Biochemist: The target is an alphaproteobacterial DNA primase, or possibly one domain of it: MTQSCASTLTRSLLGPDIFGAVNAAALPRLETLCRTWAPGGVTRGAEYLALNPTRNDRSIGSFCVNLRTGRWADFATGDAGGDPIALYAYLHGLKQIDAARRLALELGVAT

The starting binder is an antibody Fv: VH: QVQLVQSGAEVKKPGSSVKVSCKASGGTFYDGAMHWVRQAPGQGLEYLGYIIPYSDKANYNEKFKGRVTITADKSTSTAYMELSSLRSEDTAVYYCARTSGSAEEEALQYWGQGTMVTVSS VL: DVVMTQSPLSLPVTLGQPASISCRSSQSLLRGGGNTNLYWFQQRPGQSPRRLIYKASNRDSGVPDRFSGSGSGTDFTLKISRVEAEDVGVYYCMQSVQLPYTFGQGTKLEIK

This is the structural model for those sequences.
């Protein structure tokens, strides 16, 4: 319980699990990935703001991705997640493990 | 495994306030929203609102806006729901519920044990 | 608010027989990406709700395969292929397309 956000990054750098490895590989490229997945957004500081492609979203502001941490939320619906795999699965309607495998292939991460 | 442990039962007088806590363990508190739902005796489930702890942003069911406040303390992994100006109709079991932060879940995967709040004169 | 209507509200069933619970929403629960934001919960007497089905048809881990969800748009069904004694409780559907999330009235399943 005393572990911080930094311990998550530390664990993924040390652990061989697919989730940690894929999330770590996605983070440095997250802005490019987001512009592919949810095009037409704007970056303000560390956040990418866009229309949520999973709904009939009419205005930018509610759906956001933190490009440093990979955390994301849609404040209009309460949808939220903690990492790029979660975001990918959300946007593509996939189970988490399937999203991890697909994103691993795209990023060149060994599975 | 995510676990949610809530504070104990409360008996309150009309017009007062109650603050129910929900402590999360077994996962990260930052990942996803913490939701609040209540259930009056013999009745169905009614949604109150949520907070996203990493952004400290909350949103409420308009039925309760003005009376409900949802907050989070990230250092203790604890969310709070405070309901003010209590009436007898607010007698209910109050639940916290959340997602694991996984991309495929959006709604109410893990539930606390519930906190009975009784409002009587 | 999206109105969720369940039927029946009371469902007596003989052990070993199938059960079916209907849920209807006042507007479509379909989201982009093919997701349908419809969920089923079971609440056993004296317990917290437990999620059974997410996204209309996906069983949560640990949920017996006798439970299945189906439907699309505005009409959804939870089926139990062979009711067991442990299935006694109240079943709720819920939508998460928009806030506030809303629940059906509940269906009380009892053994005859």

Where does it sit?

Structural biologist: Across two strands joined by the F75–T77 loop, the loop carrying T54, and a partly helical stretch from A86 to Q96. Every structure and outcome here is computed rather than measured. H: and L: mark the binder's heavy and light chains, target residues have no prefix, and numbering is sequential along each chain.

Biochemist: H:G26, in CDR-H1, has no stable contact with the target. Does H:G26L strengthen binding?

Structural biologist: No, predicted binding stays about the same. The pose shifts, but leucine finds no lasting partner either. The starting design remains the current lead.

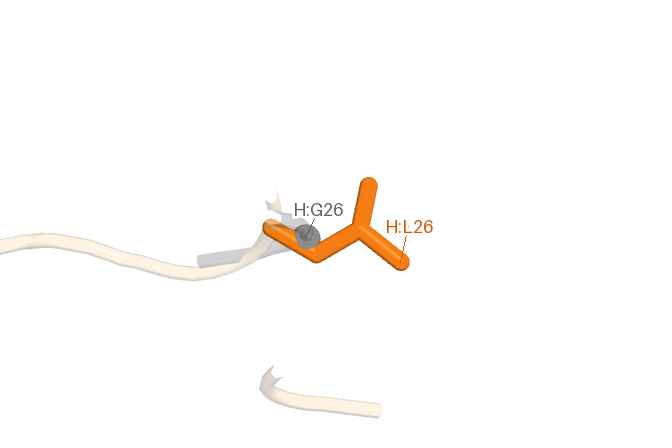
H:G26L, with the old residue gray and the new orange; target residues, blue in other close-ups, are too distant to appear. These views use one predicted model apiece and draw its polar contacts as dashes; the description keeps to bonds found in a majority of the models.

Biochemist: Framework residue L:Y54 grazes K95. How would binding shift with L:Y54W?

Structural biologist: It is not expected to shift. The larger ring rests against K95, but apparently gains little from that flexible side chain. Tyrosine stays.

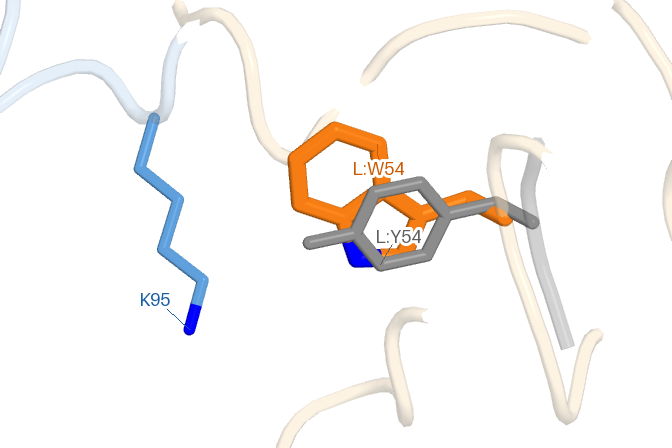
L:Y54W beside target K95.

Biochemist: H:S102, in CDR-H3, just reaches Q96. How does H:S102Y look for binding?

Structural biologist: Unremarkable, with predicted binding unchanged. Tyrosine lies against Q96 to no evident benefit, so the replacement is dropped.

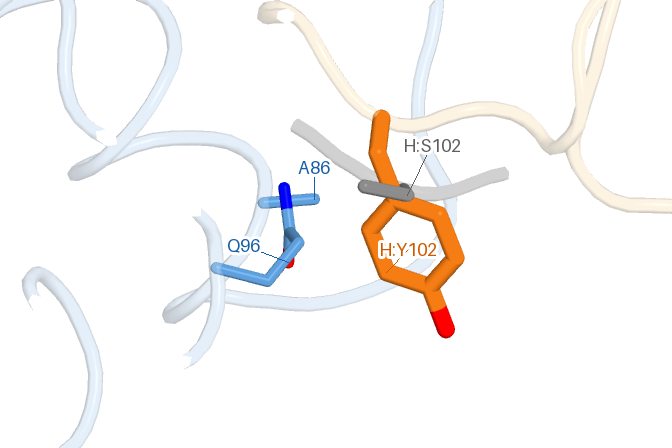
H:S102Y with target A86 and Q96.

Biochemist: H:K57, in CDR-H2, leans on F75. Does the binder do better with H:K57W?

Structural biologist: No, it is predicted to bind far worse. No reliable pose emerges, so I can only suggest that a rigid indole cannot fit where the slender lysine does. Lysine stays.

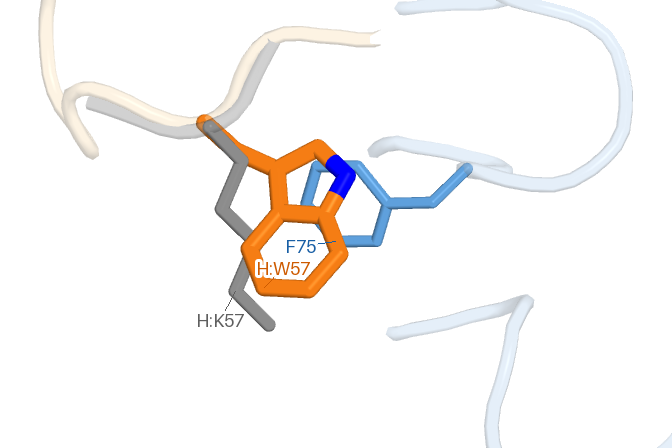
H:K57W laid onto the earlier design's pose, beside target F75.

Biochemist: H:Y30 in CDR-H1 rests on R71, and L:L99 in CDR-L3 on A76 and T77. With H:Y30E + L:L99P, would binding suffer?

Structural biologist: No, modelled binding actually improves, and this becomes the current lead. Glutamate still lies against R71 and adds a salt bridge to it, while proline keeps the A76 and T77 contacts. H:Y50 gains contact with T77 and a hydrogen bond to the G78 backbone, though H:Y54 loses its bond to the W72 backbone. Charge pairing or a stiffer CDR-L3 could be responsible; this step cannot separate them.

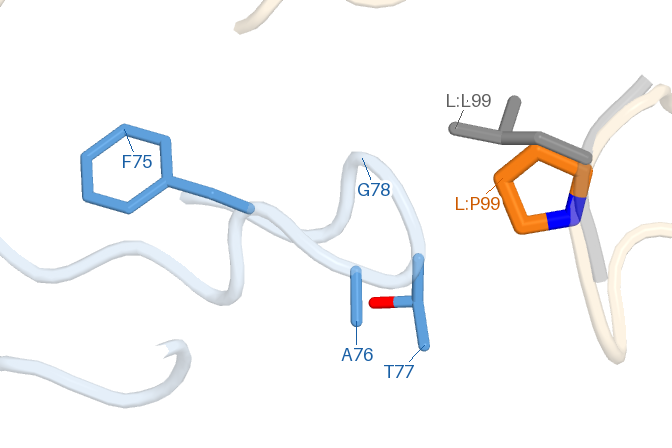
L:L99P with target F75, A76, T77 and G78.

Biochemist: L:N35, in CDR-L1, brushes Y90 and G93. Does L:N35Y strengthen binding?

Structural biologist: No, predicted binding gets weaker. Tyrosine settles against G93, but L:R31 loses its packing against T54 and R55, suggesting that the ring disturbs the rest of CDR-L1. Asparagine stays.

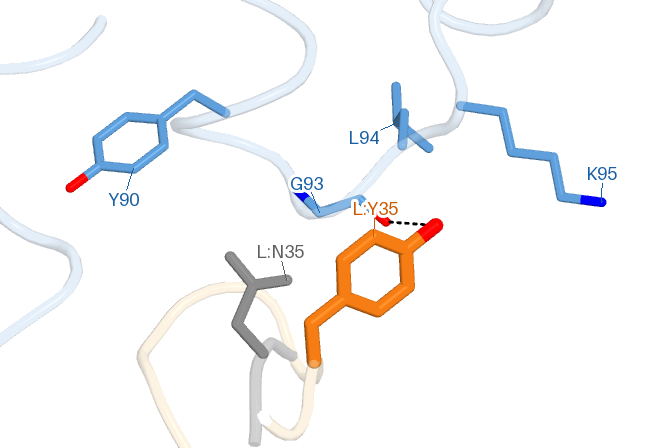
L:N35Y with target Y90, G93, L94 and K95.

Biochemist: H:I52, in CDR-H2, sits against A73 and F75, and L:P99 against A76 and T77. How would binding shift with H:I52W + L:P99L?

Structural biologist: It is expected to weaken greatly, and neither replacement is kept. There is no trustworthy pose to inspect. Tryptophan may overfill the space beside F75, but losing proline could also contribute.

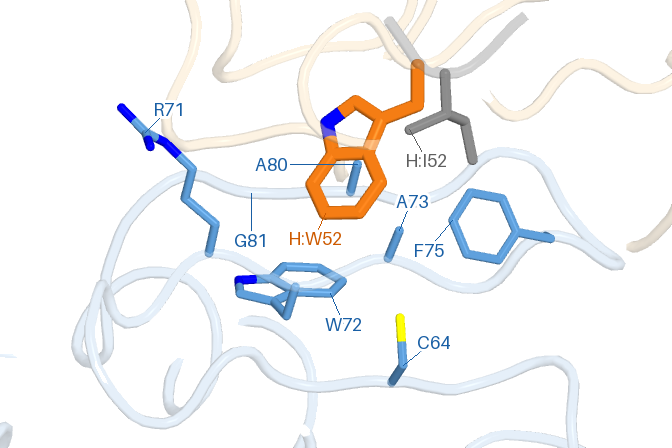
H:I52W with target residues including A73, F75 and A80.

Biochemist: H:Y50, in CDR-H2, hydrogen-bonds to the backbone of F75 and G78 and lies against T77 and G78. How does H:Y50K look?

Structural biologist: Very poor; computed binding deteriorates sharply, and the binder cannot be placed with confidence. Lysine presumably cannot stand in for a flat ring that holds a hydroxyl against the target's backbone. Tyrosine stays.

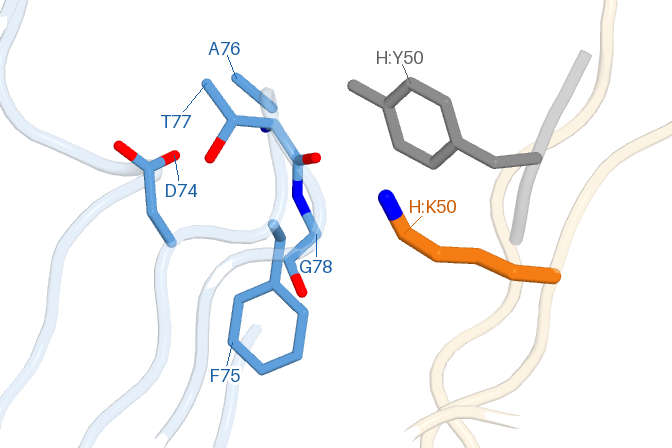
H:Y50K with target residues D74 through G78.

Biochemist: H:Y54 in CDR-H2 touches R71, and L:G32 in CDR-L1 bonds backbone to backbone with T54. Is binding better with H:Y54F + L:G32S?

Structural biologist: No, it is predicted to be about the same, so neither is adopted. Phenylalanine contacts R71, W72 and A73. Serine keeps the backbone bond, which needs no particular side chain, and touches T54 and R55. Both seem tolerated, unless their effects cancel.

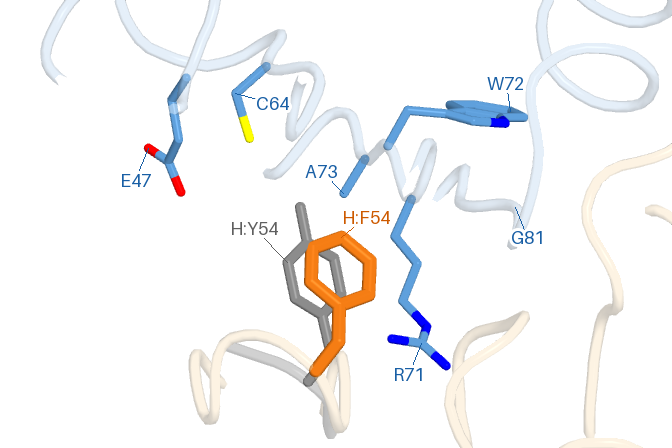
H:Y54F with target residues including R71, W72 and A73.

Biochemist: L:G33, also in CDR-L1, skims L91, H92 and G93. If L:G33N were made, would binding suffer?

Structural biologist: No, predicted binding improves greatly, making this the current lead. Asparagine fits against T54 and G93 and hydrogen-bonds to the Y90 backbone, while L:N35 closes onto G93. L:R31 gives up its bond to the T54 backbone and its contact with the like-charged R55. The small amide probably helps by bridging the T54 loop and the helix end, and reduced repulsion may add to that.

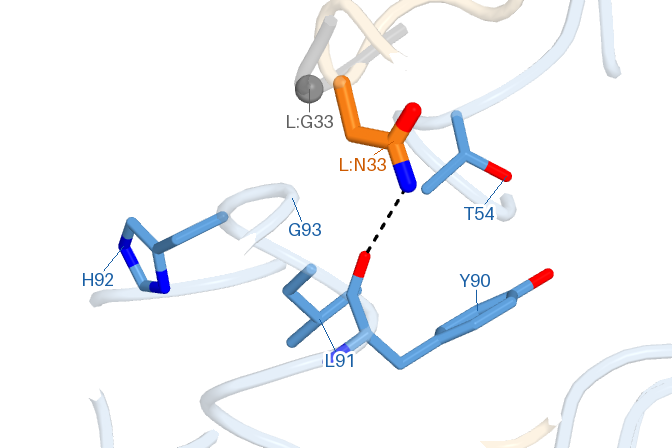
L:G33N with target T54 and Y90 through G93.

Biochemist: H:N59, in CDR-H2, has only a glancing contact with F75. Does H:N59Y strengthen binding?

Structural biologist: No, modelled binding stays about the same. Despite the nearby aromatic partner, tyrosine makes no persistent contact, and it is not kept.

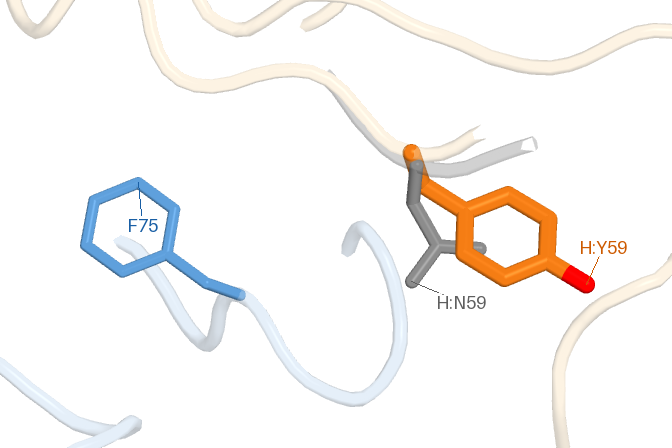
H:N59Y with target F75.

Biochemist: H:A33, in CDR-H1, lightly touches G78 and A80. How would binding shift with H:A33T?

Structural biologist: It is expected to strengthen, and threonine joins the current lead. It hydrogen-bonds to the G78 backbone, likely because its short side chain puts a hydroxyl right beside that strand. In CDR-H3, H:G101 gains a backbone-to-backbone bond with G82 and H:A103 meets Q96, although the salt bridge from H:E30 to R71 is lost.

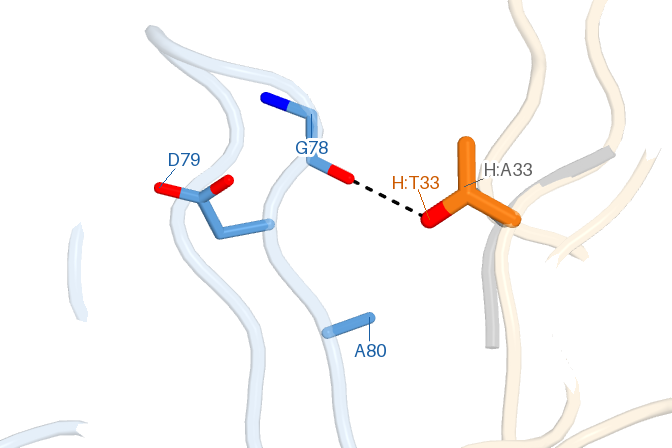
H:A33T with target G78, D79 and A80.

Biochemist: With H:T33 bonded to G78 and H:G101 to G82, how does H:T33Q + H:G101L look?

Structural biologist: Very poor; predicted binding falls steeply, and both are discarded. Glutamine keeps the G78 bond, but leucine loses hold of the target. H:Y50 loses contact with T77 and H:E104 its bond to the Q96 backbone, though the H:E30 salt bridge returns. CDR-H3 may need glycine's small size or flexibility, but the longer glutamine could share the blame.

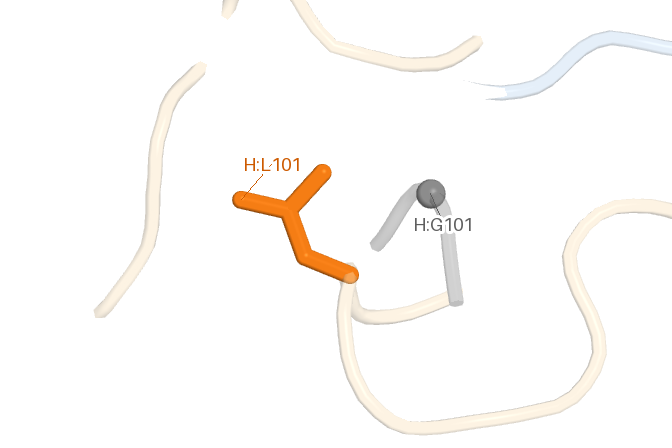
H:G101L, with the old binder laid onto the new pose and no target residue near enough to draw.

Biochemist: H:Y54 now rests on R71 and A73, while H:Q109 in CDR-H3 has no regular target partner. Does the binder do better with H:Y54W + H:Q109D?

Structural biologist: No, about the same in the predictions, so the current lead stands. Tryptophan spreads over N66, R71, W72, A73 and F75, while aspartate finds no partner. CDR-H1 gains bonds to R71 and G82, but CDR-H3 loses contacts with Q96, so gains and losses may balance.

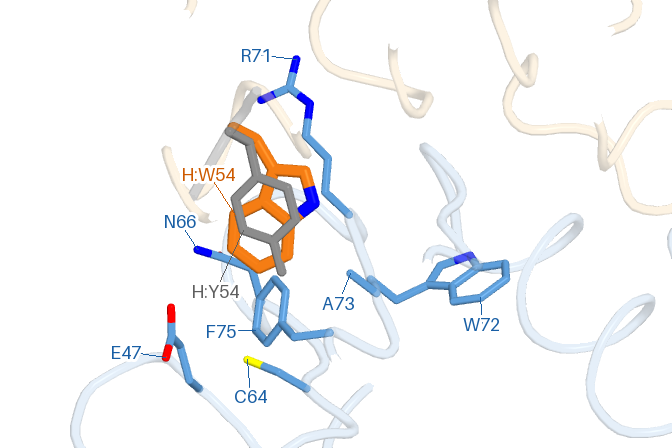
H:Y54W with target residues including N66, R71, W72, A73 and F75.

Biochemist: L:N35 lies against G93, and L:V97 in CDR-L3 grazes T77. With L:N35H + L:V97H, would binding suffer?

Structural biologist: Yes, it is predicted to suffer, and neither is retained. L:H35 keeps the G93 contact and bonds to its backbone, L:H97 still only grazes T77, and H:E104 loses its packing against Q96. The contacts don't clearly explain the decline. A ring at L:35 may fit poorly, as tyrosine suggests, but either histidine could be responsible.

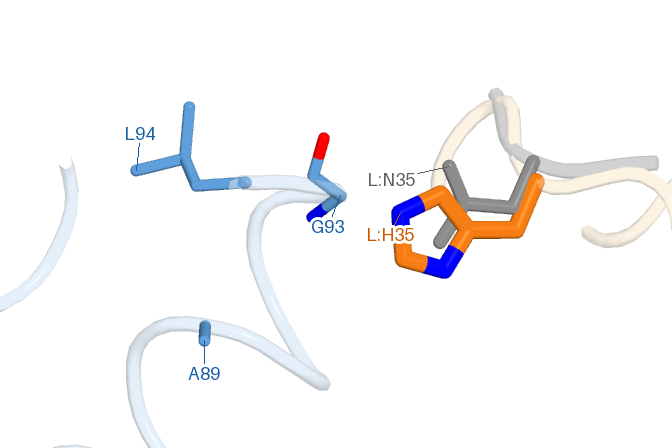
L:N35H with target A89, G93 and L94.

Biochemist: L:P99 sits against A76 and T77. Does L:P99L alone strengthen binding?

Structural biologist: No, computed binding gets weaker, so proline stays. Leucine only brushes A76, and new hydrogen bonds elsewhere, to F75, Q96 and T54, do not compensate. Proline probably shapes CDR-L3 to meet the target loop, which may explain part of the earlier paired results.

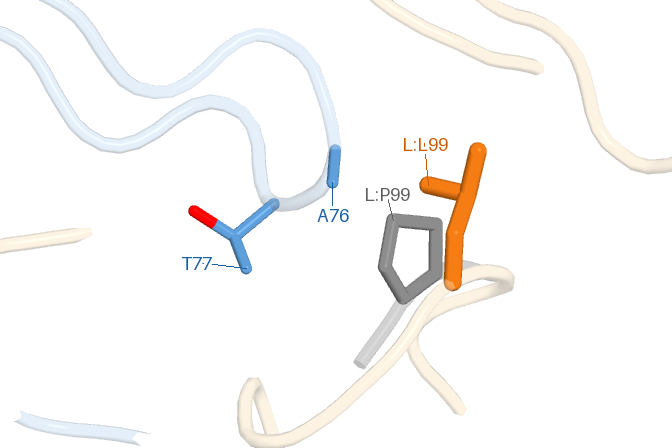
L:P99L with target A76 and T77.

Biochemist: Which design ranks highest overall?

Structural biologist: The one carrying H:Y30E + H:A33T + L:G33N + L:L99P. It has a confidently modelled interface and is predicted to bind far better than the start: VH: QVQLVQSGAEVKKPGSSVKVSCKASGGTFEDGTMHWVRQAPGQGLEYLGYIIPYSDKANYNEKFKGRVTITADKSTSTAYMELSSLRSEDTAVYYCARTSGSAEEEALQYWGQGTMVTVSS VL: DVVMTQSPLSLPVTLGQPASISCRSSQSLLRGNGNTNLYWFQQRPGQSPRRLIYKASNRDSGVPDRFSGSGSGTDFTLKISRVEAEDVGVYYCMQSVQPPYTFGQGTKLEIK

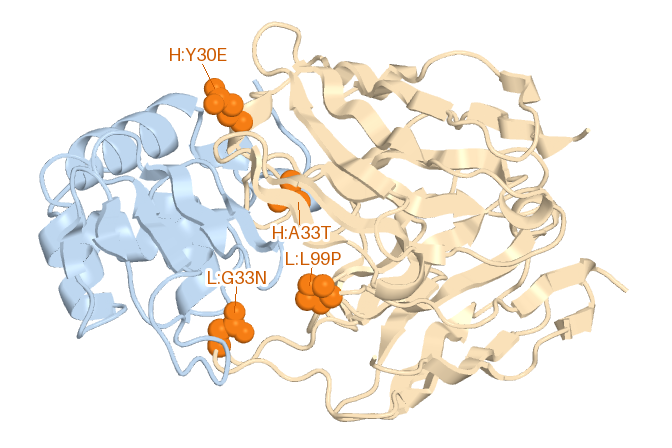
The whole final complex, with the target pale blue, the binder pale orange and side chains that differ from the start as orange spheres.

Biochemist: What does this target want from a binder?

Structural biologist: The predictions favor well-fitted hydrogen bonds to its backbone. Along F75–G78 these come from the hydroxyl-bearing H:Y50, H:T33 and L:Y101, with H:I52, H:K57 and a compact proline at L:99 packed around them. At the helix end, they favor a small amide at L:33 reaching the Y90 backbone. Nearby, L:R31 pairs with D79, while CDR-H3 meets G82 and Q96. Acidic H:E30 and H:D31 face R71, though neither is tested alone, and H:54 appears to accept different aromatic rings.

Added bulk is not rewarded: it brings no predicted gain at H:26, H:59, H:102 or L:54. The predictions argue against tryptophan at H:57, lysine at H:50, tyrosine at L:35 and leucine at L:99. Enlarging H:I52, H:T33 or H:G101, or placing histidines at L:35 and L:97, also looks risky, though that evidence comes only from paired replacements.